Client: An arginine on a strand of the abortive phage infection protein faces a glutamate of my antibody Fv. What does this site want from a binder?

Target: MDEQQATKILDQLRDGEVEEIHIKKDDFLLFRPFLVTRPDFKRFRGIAQRGGDVVYHYLDVARS

Starting design: VH: EVQLVESGAEVKKPGSSVKVSCKASGYISFNDIIHWVRQAPGQGLEWMGGINDLLVIEYYAQKFQGRVTITADESTSTAYMELSSLRSEDTAVYYCARDESEDNDMIEVWGQGTTVTVSS VL: QSALTQPASVSGSLGQSVTISCTGTSSDTEDYIYVSWYQQHPGKAPNLMIYEDKRASGVSNRFSGSKSGNTASLTISGLQAEDEADYYCSSDTESIIWVFGGGTKLTVL

Predicted starting complex, target first:
């Protein structure tokens, strides 16, 4: 996963084009920097899955 | 040195919700995991879930999915656990605990515990 | 669905040694199981004793952890009255899911 791919899926989630995105365990280390550097990163909510995958949703109200 | 201080004891009716807070003091980072563990009277420890706020990741035990919401407020260094649709079997002591290790289950710091009593 | 199985109780005489076992229920953890061990006295929060076969800071060298296959063990040598407590193992047997064993009550005779 590269920057363009990560930015695209994060923007799709922000814009409501998808209801959730699924980040595979093996992609997480490459994905993480592009999430946490976003101005809106506190509007993302990750739910850990068995096996180490994470499912993200976009919040109406940012986390504090 | 890190300390975890939990909110006070609660008495609740069946069907209601409870929200327990866990405030970290001292030099703490929320880039670790804050766990929630409960213990019913005379029973063992039961992991409920946790949160890593820096990584924006919430963890839930399958048994509690749909009833537990775990959140954190970075500005106050406080984590929260909310348990809804309470039943008498939810009567327990609820602990928060801090895990500082990515690779191993090392929970060195525990809150004092919050007693939640659910009575009809 | 992973679980950690502990004996419900063990006992030992003062000055003797006891071993408490903790066995995983899944073969998908074919590596040696890594657990942490917690001691809990009545009315108190749990206290970390062992992690990855290492003693936590300030824990007596009478406490040691070991593992073999899908079983981890806590050994307490030179039993003292203060060792009478409940003992729990825990692990992230599903990578990101934490689980506790059912606990073992140690009685010192």

Consultant: Every structure here, and every gain, loss or tie, is a computational estimate rather than a measurement. Numbering is sequential along each chain. Your pair is target Arg45 and heavy-chain Glu58, in CDR-H2.

Client: What about heavy-chain D53T and L55I in that loop? Asp53 forms a salt bridge with target Arg63, while Leu55 rests against target Arg32 and makes a backbone hydrogen bond to target Tyr56.

Consultant: Predicted binding is weaker, and no reliable pose emerges. Losing the charge pair may contribute.

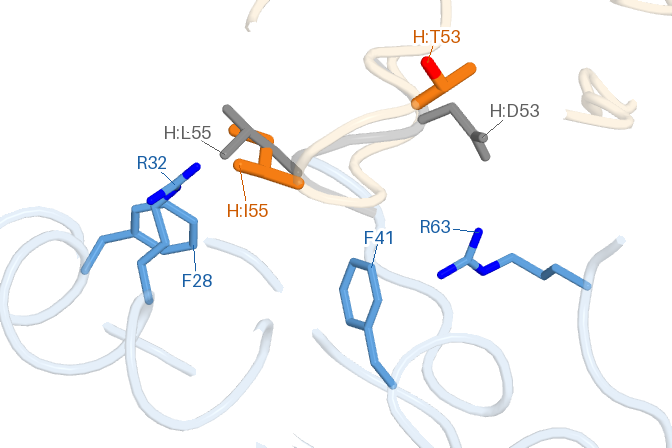
Heavy-chain D53T and L55I, with old side chains gray, new ones orange, and target Phe28, Arg32, Phe41 and Arg63 blue. Each close-up shows one of several predicted models, with close polar atoms joined by dashes; the discussion ignores those that don't recur across predictions.

Client: And heavy-chain E58Y with light-chain S95T? Glu58 pairs with target Arg45, touches Ile47, and hydrogen-bonds backbone to backbone with Gly46 and Ala48. Light-chain Ser95, in CDR-L3, grazes target Gly51.

Consultant: This variant is computed to be unfavorable. Its contacts are uncertain, but tyrosine cannot offer the arginine a negative charge.

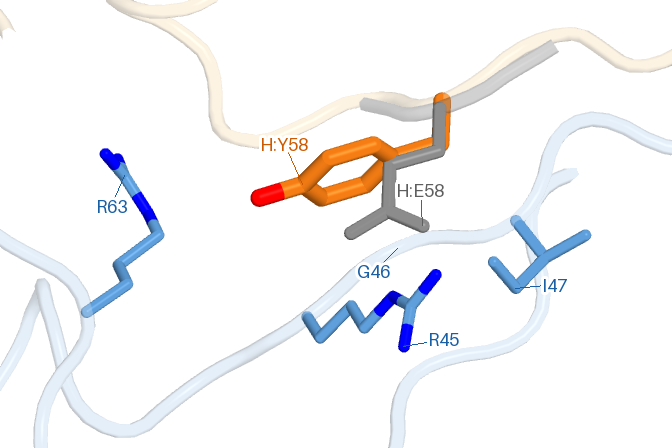
Heavy-chain E58Y beside target Arg45, Gly46 and Ile47.

Client: Suppose heavy-chain E58Y comes with I57W and Y59V? Ile57 lies against target Phe28, and Tyr59 against target Ala48.

Consultant: The modelled interaction gets much weaker, with no dependable placement. Two adjacent aromatics might crowd the pairing with the target's strand.

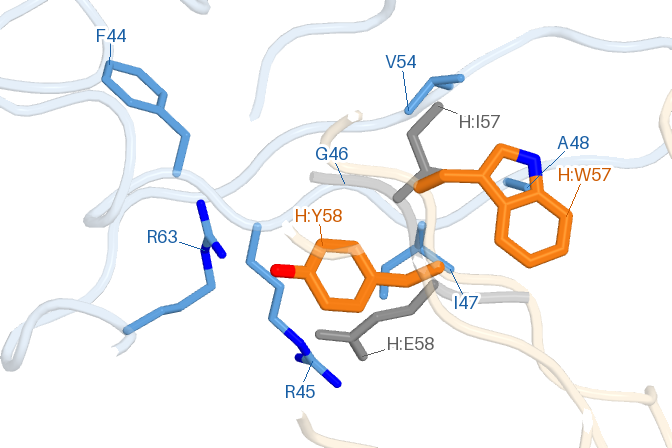
Heavy-chain I57W and E58Y, overlaid on the incumbent's pose, near target Arg45, Ala48 and Val54.

Client: How about heavy-chain D53R and light-chain E94F? The aspartate pairs with target Arg63, and the glutamate brushes target Gly51.

Consultant: Together they weaken predicted binding. The geometry is unresolved, though arginine facing arginine suggests repulsion.

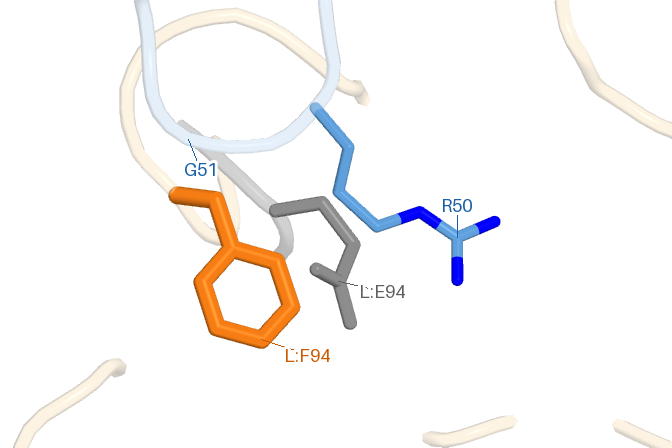
Light-chain E94F beside target Arg50 and Gly51.

Client: What of heavy-chain L54I, E58V and Y59G? Leu54 just reaches target Val36, while the other two lie along the target's Arg45 strand.

Consultant: The combination is computed to be unfavorable. Without a trustworthy pose, I can only infer costs from the missing charge and from glycine's flexibility.

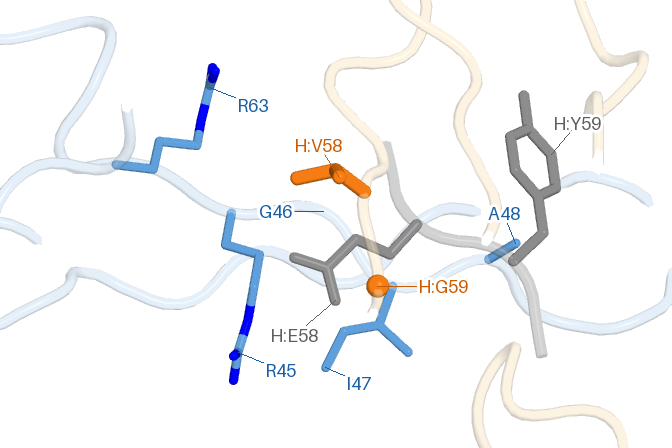
Heavy-chain E58V and Y59G with target Arg45, Ile47 and Ala48.

Client: And heavy-chain I57N with E58W, at the contacts with target Phe28 and Arg45?

Consultant: Predicted binding is far weaker, and the arrangement is unclear. A polar amide probably suits the hydrophobic patch poorly, and tryptophan cannot keep the salt bridge.

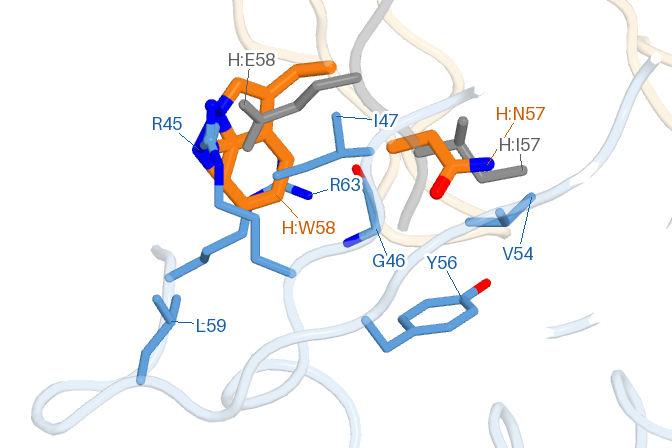
Heavy-chain I57N and E58W near target Arg45, Val54 and Tyr56.

Client: Take heavy-chain I57V and light-chain I96E. These isoleucines touch target Phe28 and Gly52, respectively.

Consultant: Predicted binding is about the same, so the starting design remains the incumbent. The valine contacts target Phe28, Ala48 and Val54, while the new glutamate only skims target Arg50. Light-chain Glu94 gains a backbone hydrogen bond to target Arg50, and light-chain Ile97 meets target Ala48 and Gln49. Valine seems tolerated, although gains and losses may cancel.

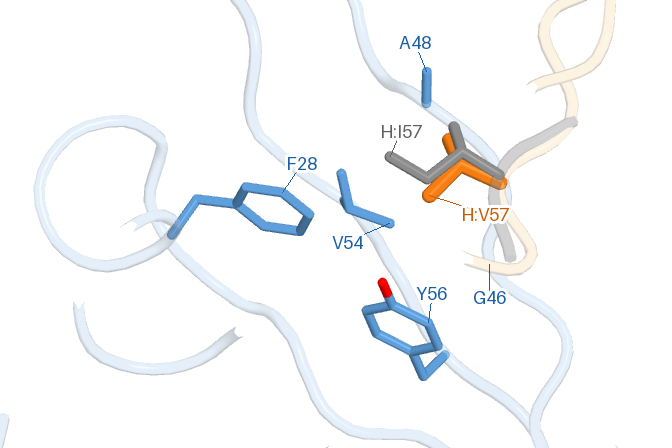
Heavy-chain I57V among target Phe28, Ala48 and Val54.

Client: What about heavy-chain E58R and light-chain I97Y? The glutamate pairs with target Arg45, and the isoleucine lightly touches target Arg50.

Consultant: This pair is computed to be strongly unfavorable. No pose is convincing, but a positive charge beside target Arg45 plausibly turns attraction into repulsion.

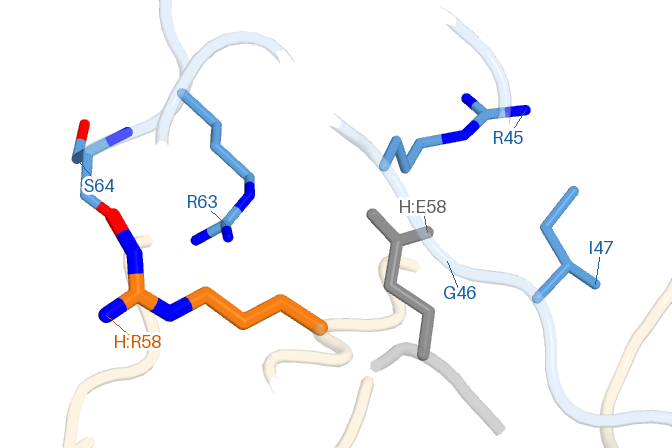
Heavy-chain E58R beside target Arg45, Ile47 and Arg63.

Client: And heavy-chain E58K at that salt bridge, with light-chain E94M and S95R, where both old residues graze target Gly51?

Consultant: The modelled interaction gets far weaker, leaving the contacts undetermined. All three substitutions make the binder more positive, a likely mismatch for this arginine-rich site.

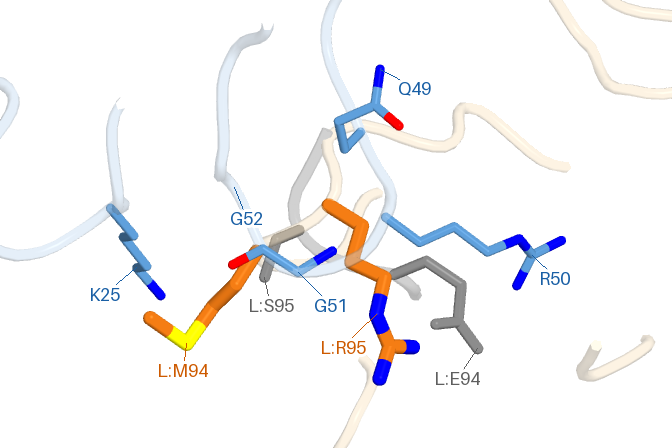
Light-chain E94M and S95R, overlaid on the incumbent's pose, near target Arg50, Gly51 and Gly52.

Client: Consider heavy-chain L55Y, I57T and Y59K. The original residues lean on target Arg32, Phe28 and Ala48, respectively.

Consultant: Predicted binding is much weaker, with no settled pose. Added bulk at the first position or lost hydrophobic packing at the others could be responsible.

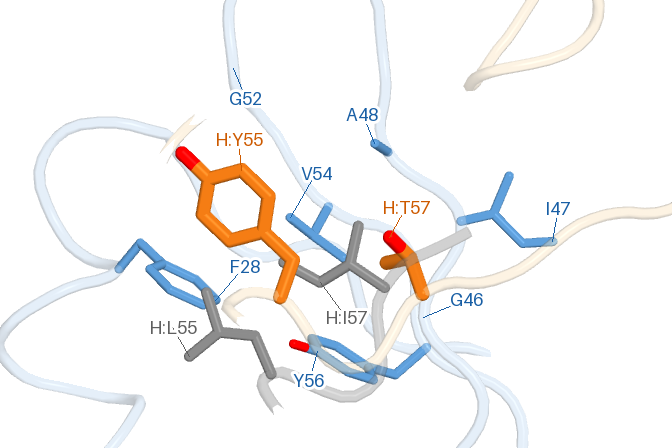
Heavy-chain L55Y and I57T with target Phe28, Ala48 and Tyr56.

Client: How do heavy-chain N31D and L55V fare? Asn31, in CDR-H1, has no lasting target contact, while Leu55 meets target Arg32 and Tyr56.

Consultant: Predicted binding is stronger, and this variant becomes the incumbent. Valine keeps leucine's packing and backbone hydrogen bond, and the aspartate finds no steady partner, so these contacts do not explain the gain. A smaller side chain or extra negative charge might help.

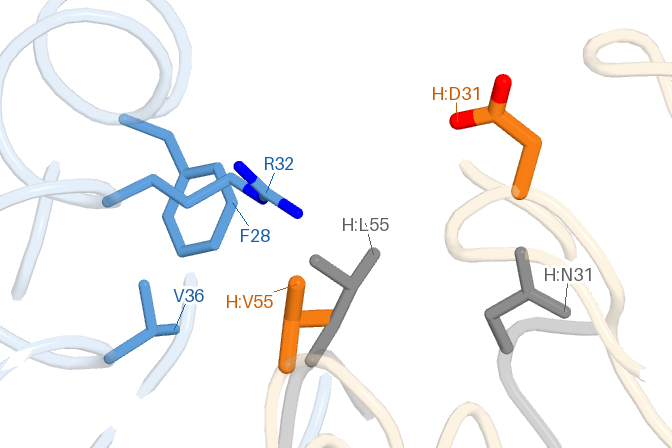
Heavy-chain N31D and L55V with target Phe28, Arg32 and Val36.

Client: From there, what about heavy-chain E58Q with light-chain T93Q and S95L? The glutamate still pairs with target Arg45, the threonine has no steady contact, and the serine now hydrogen-bonds to target Gly52's backbone.

Consultant: They are computed to be highly unfavorable, and the pose is uncertain. Glutamine nearly matches glutamate's shape, which points to charge, but leucine also removes the serine's hydroxyl.

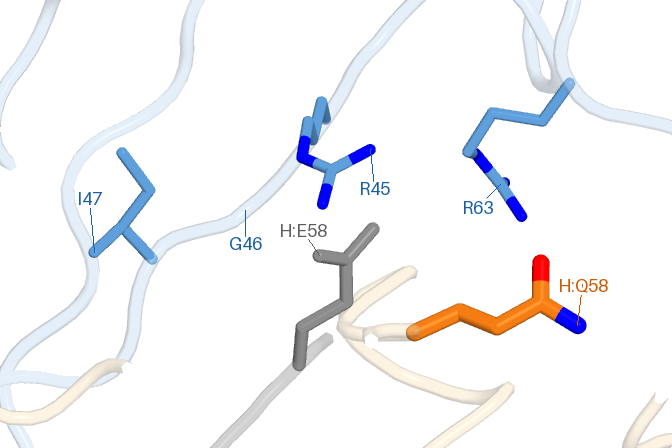
Heavy-chain E58Q beside target Arg45, Gly46 and Ile47.

Client: And heavy-chain V55F and V56D, with light-chain S95K at that same serine? Heavy-chain Val55 meets target Arg32 and Tyr56. Heavy-chain Val56 nestles against target Phe41, Tyr56 and Arg63, and shares a backbone hydrogen bond with target Gly46.

Consultant: The modelled interaction gets much weaker. No placement is reliable, but burying aspartate among aromatic rings is probably costly, and phenylalanine may be too large.

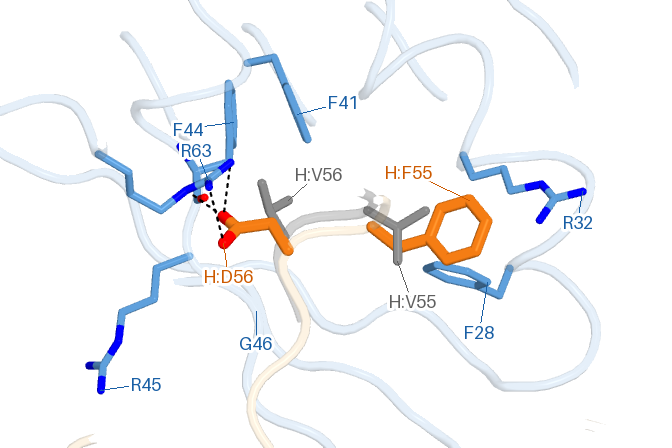
Heavy-chain V55F and V56D near target Arg32, Phe41 and Phe44.

Client: What about heavy-chain V55A with I57V? In the incumbent, Val55 touches target Arg32 and Tyr56, and Ile57 touches target Phe28, Ala48 and Val54.

Consultant: This variant is computed to be favorable and takes over as incumbent. Heavy-chain Val57 keeps all three contacts, while Ala55 only brushes the target. Heavy-chain Val56 gains packing with target Leu35 and a backbone hydrogen bond to target Tyr56, but loses its links to target Gly46 and Arg63. Heavy-chain Glu58 leaves target Ile47. Smaller side chains may let the loop resettle.

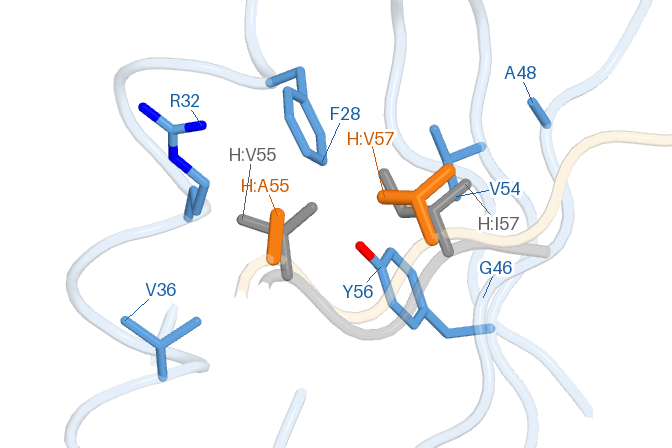
Heavy-chain V55A and I57V among target Phe28, Arg32, Ala48 and Val54.

Client: And heavy-chain V56P, S101K and E108D? Val56 now sits against target Leu35, Phe44 and Tyr56. The other two, in CDR-H3, make no stable target contact.

Consultant: Predicted binding is far stronger, and all three carry forward. Proline contacts target Leu35, Phe41, Tyr56 and Arg63, keeping the hydrogen bond to Tyr56. New backbone hydrogen bonds join heavy-chain Asp53 to target Arg63, and heavy-chain Leu54 and Ala55 to target Arg32. The CDR-H3 residues still lack steady contacts, so proline may be holding the loop in a suitable shape, although no variant isolates it.

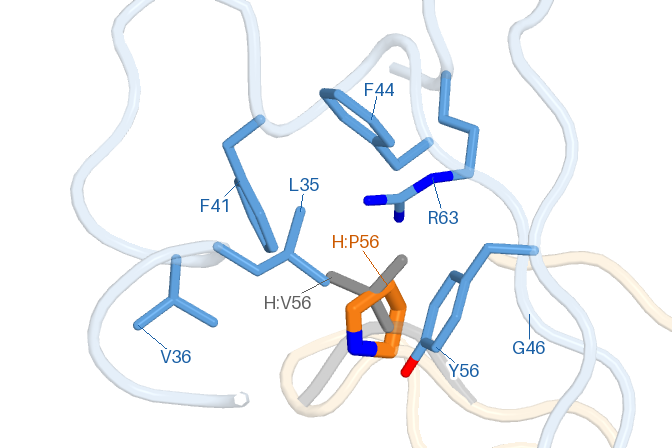
Heavy-chain V56P among target Leu35, Phe41, Tyr56 and Arg63.

Client: Which design is best overall?

Consultant: This incumbent, with far stronger predicted binding than the start and a confidently modelled interface. It carries heavy-chain N31D, L55A, V56P, I57V, S101K and E108D, with the light chain unchanged.

Final design: VH: EVQLVESGAEVKKPGSSVKVSCKASGYISFDDIIHWVRQAPGQGLEWMGGINDLAPVEYYAQKFQGRVTITADESTSTAYMELSSLRSEDTAVYYCARDEKEDNDMIDVWGQGTTVTVSS VL: QSALTQPASVSGSLGQSVTISCTGTSSDTEDYIYVSWYQQHPGKAPNLMIYEDKRASGVSNRFSGSKSGNTASLTISGLQAEDEADYYCSSDTESIIWVFGGGTKLTVL

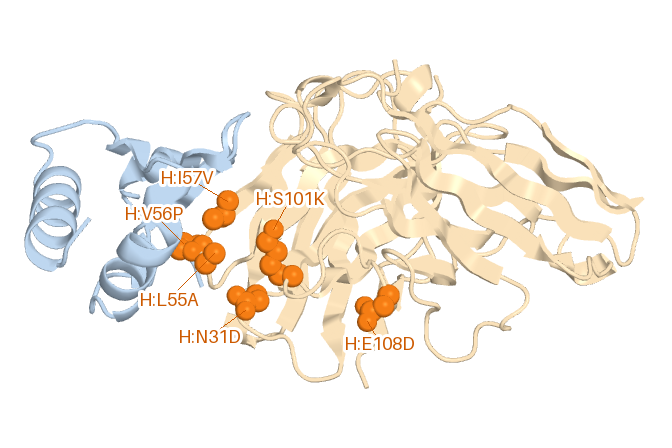
The final complex, with the target pale blue, the binder pale orange, and side chains that differ from the start as orange spheres.

Client: So what does this target want?

Consultant: The predictions favor an interface carried by CDR-H2, with acids facing the target's bases. Heavy-chain Glu58 pairs with target Arg45, heavy-chain Asp53 with target Lys42 and Arg63, and heavy-chain framework Glu74 with target Lys42. They also favor compact nonpolar residues at heavy-chain 55 to 57, here alanine, proline and valine, while heavy-chain Tyr59 and Tyr60 cover target Ala48 and Ile47.

They argue against losing the acid at heavy-chain 53 or 58, aromatics at 55 or 57, and polar side chains at 56 or 57. Because the substitutions always come in groups, each preference remains an inference.